How does a binder hold a surface made largely of loops, where oily side chains lie among polar groups that need new partners once water is pushed aside? That is the problem at this site on phosphatidylethanolamine/phosphatidyl-N-methylethanolamine N-methyltransferase. None of these binders has been made or tested; structures and outcomes alike are computed.

The target sequence is: MGGLRLKERLGKKFDEEIRFFKGMMQGPRIVGSIVPTSSITARRMASIVNPNSGLPVLELGPGTGAITKAILQRGVKPENLVAIEYSTDFYEHLVRMYPGVNVINGDAFNLDKTLAHMEGQKFDSAVSAVPLLNFPMQARTAMLESILDRLPHGRPFLQISYGAVSPIIARPDRYHIQHFDFIVRNIPPAQLWIYRRS

The starting binder, a nanobody, is: QVQLVETGGGLVQPGGSLRLSCTASGYNFEFSPMNWVRQAPGKGLEWLSGINSGGSIAYYVDSVKGRFTISRDNAKNTLYLQMNSLQPDDTAVYFCARLGFSPETWSNILYWGQGTQVTVSS

Computed backbone of the complex, before any changes:
Amino acid sequence: MGGLRLKERLGKKFDEEIRFFKGMMQGPRIVGSIVPTSSITARRMASIVNPNSGLPVLELGPGTGAITKAILQRGVKPENLVAIEYSTDFYEHLVRMYPGVNVINGDAFNLDKTLAHMEGQKFDSAVSAVPLLNFPMQARTAMLESILDRLPHGRPFLQISYGAVSPIIARPDRYHIQHFDFIVRNIPPAQLWIYRRS
Amino acid sequence: QVQLVETGGGLVQPGGSLRLSCTASGYNFEFSPMNWVRQAPGKGLEWLSGINSGGSIAYYVDSVKGRFTISRDNAKNTLYLQMNSLQPDDTAVYFCARLGFSPETWSNILYWGQGTQVTVSS
Repeated sequence: MGGLRLKERLGKKFDEEIRFFKGMMQGPRIVGSIVPTSSITARRMASIVNPNSGLPVLELGPGTGAITKAILQRGVKPENLVAIEYSTDFYEHLVRMYPGVNVINGDAFNLDKTLAHMEGQKFDSAVSAVPLLNFPMQARTAMLESILDRLPHGRPFLQISYGAVSPIIARPDRYHIQHFDFIVRNIPPAQLWIYRRS
Repeated sequence: QVQLVETGGGLVQPGGSLRLSCTASGYNFEFSPMNWVRQAPGKGLEWLSGINSGGSIAYYVDSVKGRFTISRDNAKNTLYLQMNSLQPDDTAVYFCARLGFSPETWSNILYWGQGTQVTVSS
């Protein structure tokens, strides 16, 4: 291969894959890596945000911050982004990497407690990377209802999932479900789902 | 502990075929969707194919559709990839992958094995 290697030219973009390769050098053992959110996926998720609405954006489960970055690149000012992260380690990382963003170390399934300091606050939209398929359906539906109660009517909640169908059951009298996109370039491929109050 | 071991790689001429195997242990293989991914020299990871837990539904990236076939044998805890009409740009390390979950971080974890080298060359 002539010239600069592609990996060097694309450096940070492949950080999660690079960590995976280091693990592989240990032989046929378990190798695990946080599922990366591709920049394509992150930009697609951020596309539902209106940075000019006058309302803050709610982000749930940002992890390493790929979607956080895409929301800010969409034109949302840091003070207008509220991010809820369960992991203390990811919380500390996000605080360092995204100064000015309202990062909360808290539970996305208990917004009454986690957002108690923001009672009555409405959000422009909500974007979530919480791995919902690993939680009971009752928790998933309760979280959705809690989020939609905090959005102006008709504004979207967007959820990434790696399953084939909506991670949240249909309740047509309460909310609409829209399959927003399928991102084959993500690893694994991702499904994007939008929920809006009926 | 989750273990995934890929085998069946090798050197093949253009137009040739290979069958890859992935033996799984340390989790309920029969209840988990499974995937194949690859990494060509100097490139990032590319997802190729996925299969549901029962083996009845398979998905493929466009570049391998019609040439590659994913399958599984739940009795043997084994995932397969049949690769036909191989071309030089299929040269890569091939990994099987399982999506897991960390309750400590509320994150999805992607598990994969050591990989098996496939080289397509004249």

Numbering is sequential along each chain, without an antibody scheme. Each variant is compared with its parent, the best design so far.

## Position 59

The swap is Y to M at position 59, in CDR2, where tyrosine grazes target A164. Is predicted binding diminished?

No, it is enhanced, and this variant becomes the parent. Methionine rests against target A164, probably because a flexible chain fits that small residue more closely than a rigid ring.

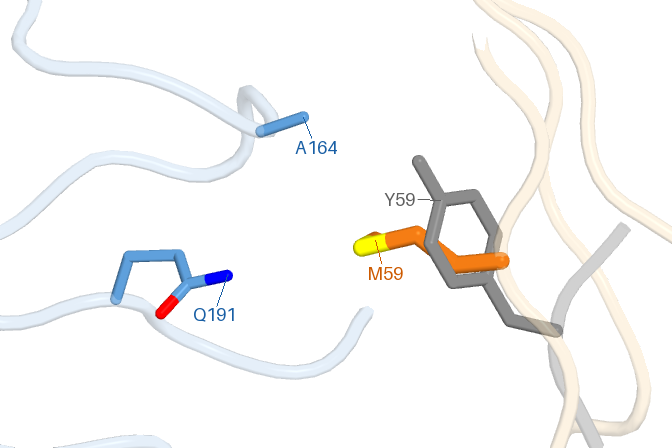
Y to M at position 59, with the old side chain gray, the new one orange, and target A164 and Q191 blue. The close-ups each come from a single predicted structure, whose polar contacts are dashed; some don't hold up in repeat predictions, and the text doesn't count them.

## Position 110

In CDR3, L110 touches target P188 and shares a backbone hydrogen bond with target S33. With L to E at position 110, would the binder lose grip?

Yes, its predicted grip loosens greatly, and the parent stays. No reliable bound arrangement emerges. Burying a charge beside proline is a likely cost.

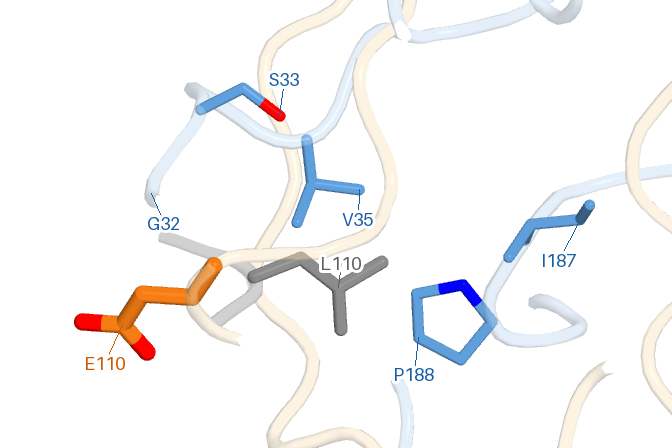
L to E at position 110, overlaid on the parent's pose, with target S33, V35, I187 and P188.

## Positions 107 and 108

Binder S107 brushes target I34, F90 and P131. Binder N108 contacts target V35 and Y162, and hydrogen-bonds to target N134 and the V35 backbone. Do two CDR3 swaps, S to Y at position 107 and N to D at position 108, leave binding unchanged?

No, predicted binding goes down, and neither is kept. Aspartate preserves the asparagine's contacts, while tyrosine meets target I34, G63, E85 and F90, hydrogen-bonding to E85 and the G61 and G63 backbones. However, binder V2, L99 and T105 lose contacts. Crowding or the new charge could be responsible.

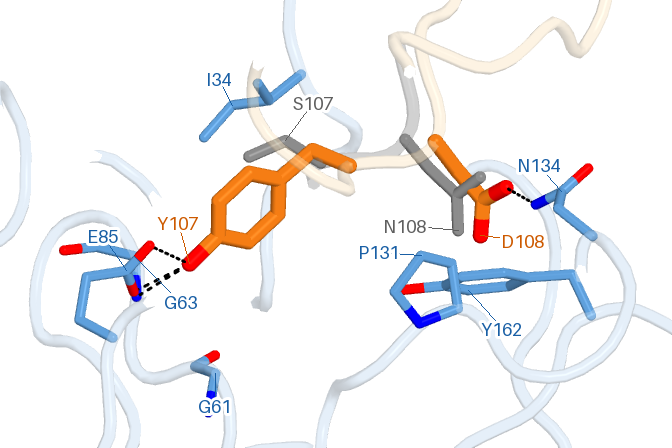
S to Y at position 107 and N to D at position 108, with target I34, E85, N134 and Y162.

## Position 32

In CDR1, S32 has no lasting contact with the target. Is S to D at position 32 better, worse or a tie?

Better, by prediction, and it is carried forward. Aspartate makes no lasting contact either, so the interface does not explain the gain.

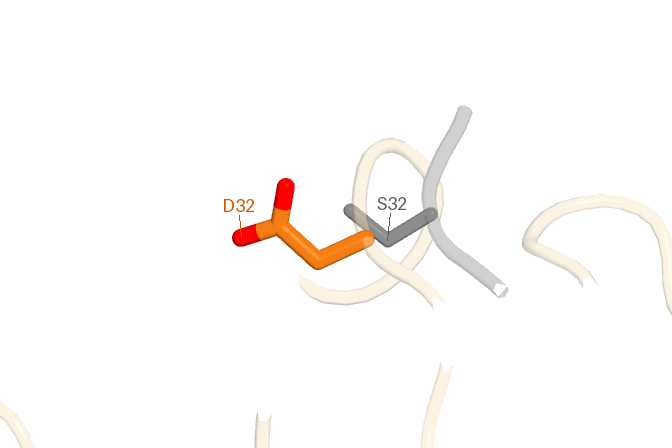
S to D at position 32, with no target residue near enough to draw.

## Positions 100 and 106

This CDR3 variant combines G to A at position 100 with W to Y at position 106. The glycine has no regular partner; the tryptophan lies against target Y86, F109 and F135. Is binding diminished?

No, predicted binding is about the same, and the parent stays. Alanine finds no partner, while tyrosine keeps the aromatic neighbors and hydrogen-bonds to target D107. A smaller aromatic ring seems adequate, at least in this pairing.

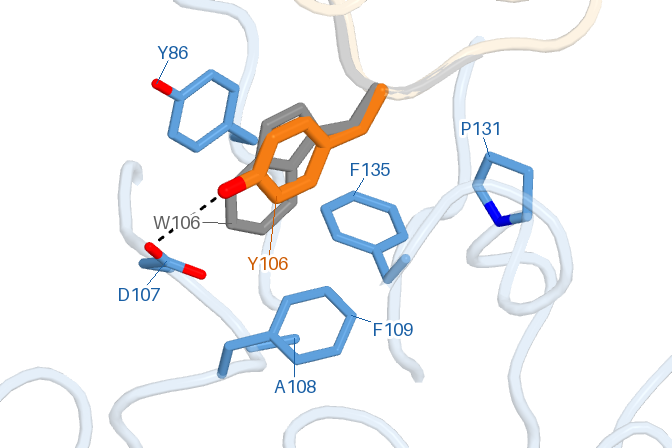
W to Y at position 106, with target Y86, D107, F109 and F135.

## Position 110 again

Binder L110 now touches target V35, I187 and P188, keeping its backbone bond to target S33. Would L to E at position 110 loosen this parent's grip?

Yes, the modelled grip is far weaker, and the swap is dropped. Again the binder cannot be placed with confidence. The leucine's nonpolar neighbors would probably offer a carboxylate little in exchange for its water.

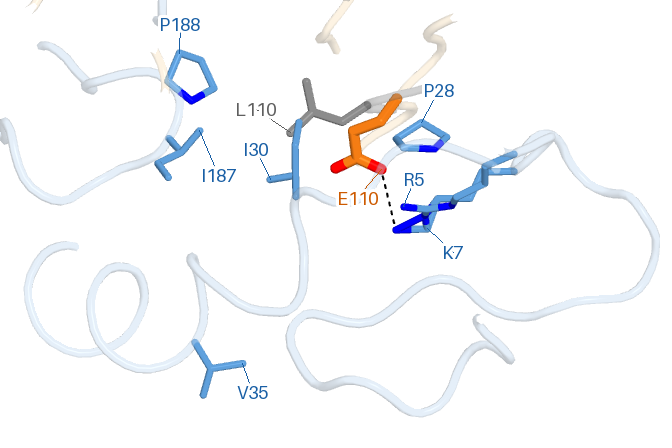
L to E at position 110, with target V35, I187 and P188.

## Position 111

In CDR3, Y111 lies against target G32. Does Y to V at position 111 leave binding unchanged?

Yes, predicted binding is essentially unchanged, and the parent stays. Valine only skims target V31 and G32, and binder I109 loses contact with that glycine. The ring's packing apparently contributes little.

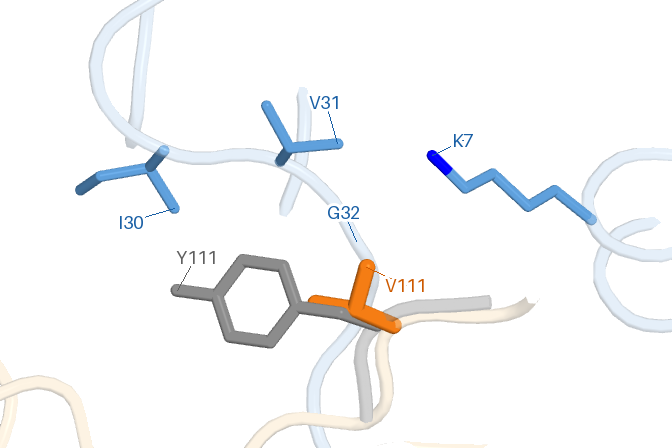
Y to V at position 111, with target I30, V31 and G32.

## Position 105

In CDR3, T105 sits against target S87 and F90. Is T to V at position 105 better, worse or a tie?

A predicted tie, so threonine remains. The similarly shaped valine keeps both neighbors and adds target M24. Elsewhere, contacts form with target D107 and F21 and are lost at target S33 and G32, perhaps cancelling out.

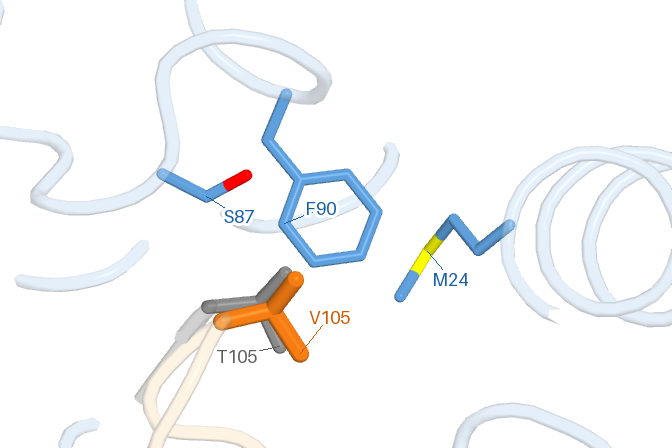
T to V at position 105, with target M24, S87 and F90.

## Position 31

In CDR1, F31 makes no persistent target contact. Is binding diminished by F to S at position 31?

No, predicted binding is enhanced, giving a new parent. Serine also lacks a steady partner, so contacts leave this result unexplained.

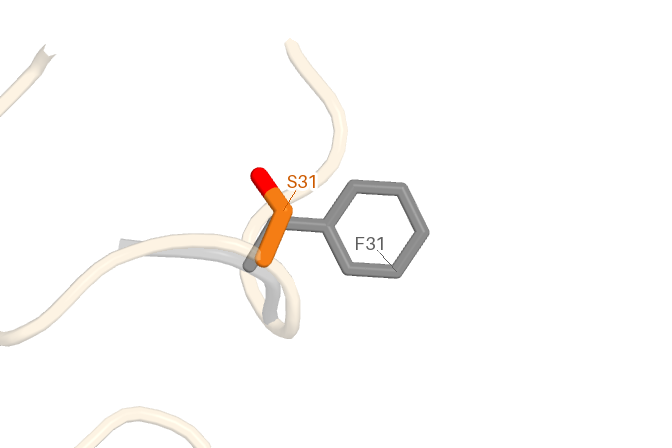
F to S at position 31, with no target residue within drawing range.

## Position 99

In CDR3, L99 nestles against target Y162 and P188. Would L to F at position 99 cost the binder grip?

Yes, its grip is expected to loosen, so leucine stays. Phenylalanine keeps both partners and reaches target V35, and binder W47 gains target P188, but binder N108 loses target Y162. The larger ring may crowd an already fitted patch.

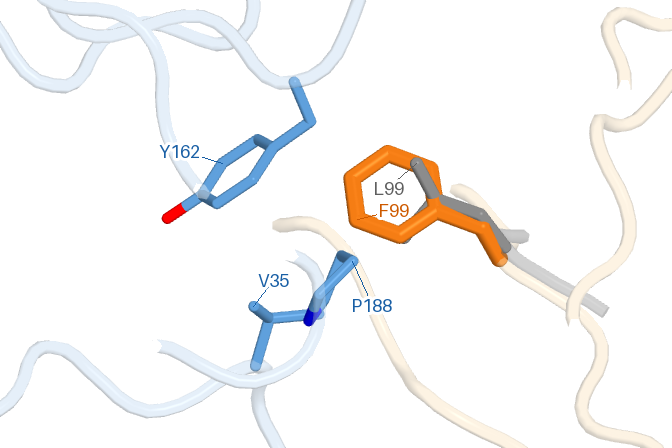
L to F at position 99, with target V35, Y162 and P188.

## Positions 104 and 111

Binder E104 lightly touches target Y86 and S87, while binder Y111 rests on target I30 and G32. Do E to K at position 104 and Y to V at position 111, both in CDR3, leave binding unchanged?

No, computed binding goes up, and both are kept. Lysine only grazes target Y86, and valine settles against target F21. Framework W112 gains packing against target L6 and V31, while binder I109 loses target S33 and I34. Valine alone ties in an earlier parent, so the charge reversal or the combination may matter, but neither swap can claim the credit.

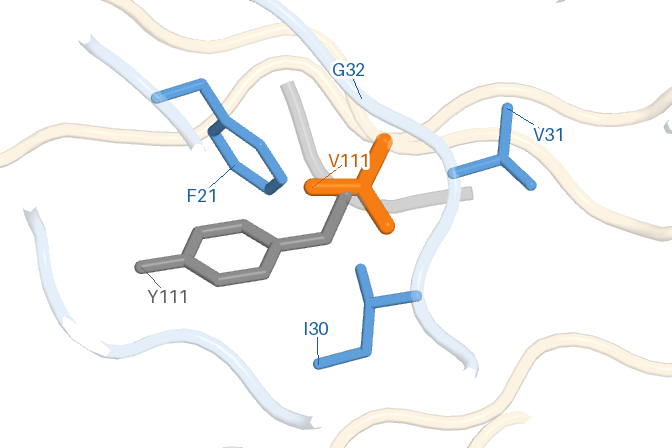
Y to V at position 111, with target F21, I30, V31 and G32.

## Positions 102 and 107

In CDR3, S102 skims target M24, and S107 skims target I34, F90 and P131. Is S to R at position 102, together with S to A at position 107, better, worse or a tie?

Worse, by prediction, and the parent stays. Arginine brushes target V31, G32 and I34, and alanine brushes target I34 and F90. The binder shifts, parting its I109 and V111 from target F21 and its T105 from target F90. Arginine's bulk or the lost hydroxyl at 107 could be the cause.

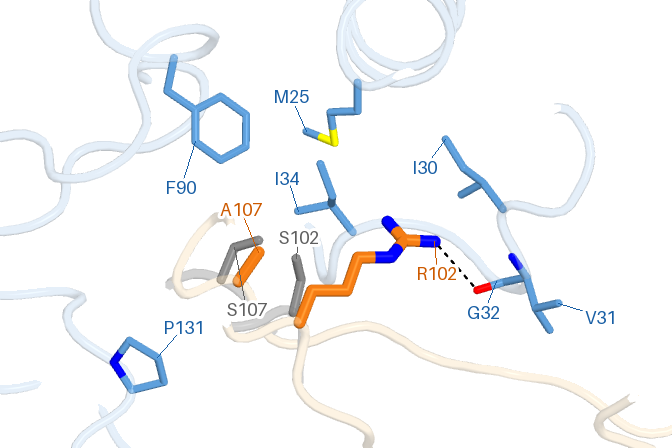
S to R at position 102 and S to A at position 107, with target V31, G32, I34 and F90.

## Position 109

In CDR3, I109 leans on target F21. Is binding diminished by I to R at position 109?

Yes, predicted binding is greatly diminished, and isoleucine stays. Arginine contacts target S33 and hydrogen-bonds to the target's G32 backbone, but the binder moves and loses contacts with target I187, F90 and Y162. A long, charged chain probably suits this nonpolar spot poorly.

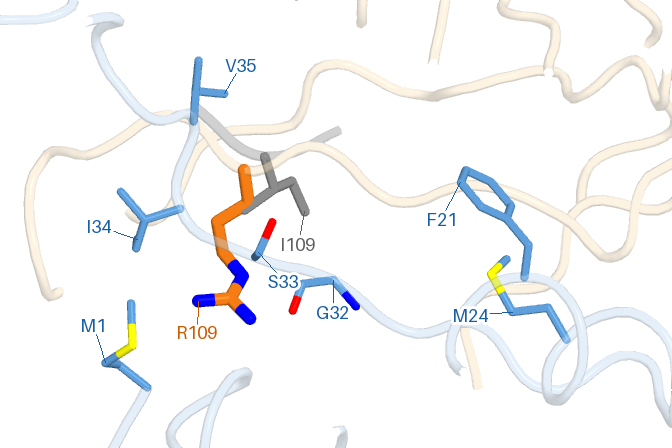
I to R at position 109, with target F21, G32 and S33.

## Position 111 again

Binder V111 also touches target F21. Would V to P at position 111 loosen the grip?

Yes, the predicted grip loosens sharply, and valine stays. There is no trustworthy pose to inspect. Proline may distort the backbone between binder L110 and W112, both of which hydrogen-bond to the target's main chain.

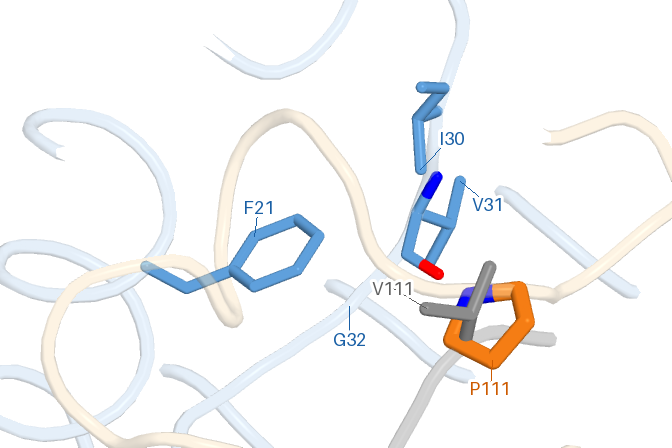
V to P at position 111, overlaid on the parent's pose, with target F21, I30, V31 and G32.

## Position 106

In CDR3, W106 sits among target Y86, D107, F109 and F135. Does W to L at position 106 leave binding unchanged?

No, modelled binding falls steeply, and tryptophan stays. Leucine retains only target Y86 and F135, and the binder shifts, losing contacts with target F21 and L6. Since tyrosine is tolerated in a paired swap, this pocket seems to need a broad, flat ring.

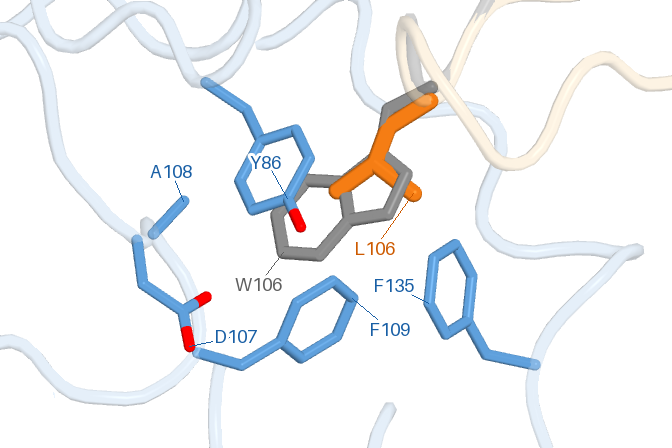
W to L at position 106, with target Y86, D107, F109 and F135.

## The design and the site

Which design ranks highest?

It carries F to S at position 31, S to D at 32, Y to M at 59, E to K at 104 and Y to V at 111. It is predicted to bind far better than the start, with a confidently modelled interface.

Its sequence is: QVQLVETGGGLVQPGGSLRLSCTASGYNFESDPMNWVRQAPGKGLEWLSGINSGGSIAMYVDSVKGRFTISRDNAKNTLYLQMNSLQPDDTAVYFCARLGFSPKTWSNILVWGQGTQVTVSS

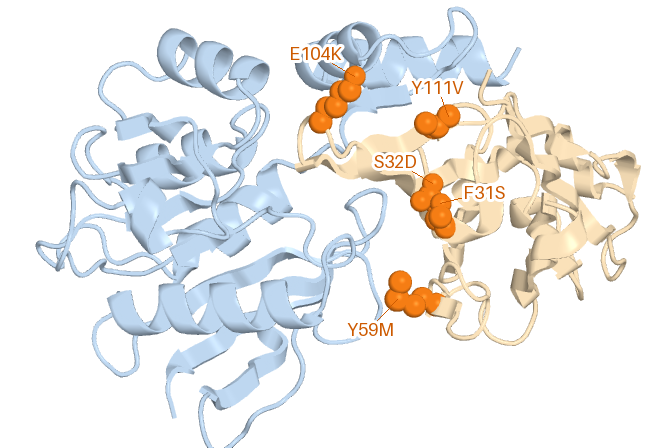
The whole complex, with the target pale blue, the binder pale orange, and side chains that differ from the start as orange spheres.

What does this target want from a binder?

The predictions favor a CDR3 that combines backbone pairing with fitted nonpolar packing. Binder N108, L110 and the adjoining framework W112 bond to the main chain of target V35, S33 and V31, respectively. An aromatic ring at binder 106 meets target Y86, F109 and F135, while binder F101 covers target P131, N134 and F135. Leucines suit binder 99 and 110, beside target P188, and branched nonpolar residues suit binder 109 and 111, against target F21. Framework V37, L45 and W47 extend the packing around target I187 and P189.

The predictions also favor methionine at binder 59, lysine at 104 when paired with valine at 111, and small polar residues at 31 and 32, though contacts do not explain those last two. They argue against charge at binder 109 or 110, proline at 111, extra bulk at 99 and loss of the ring at 106. Added contacts deserve caution whenever they displace packing that already fits.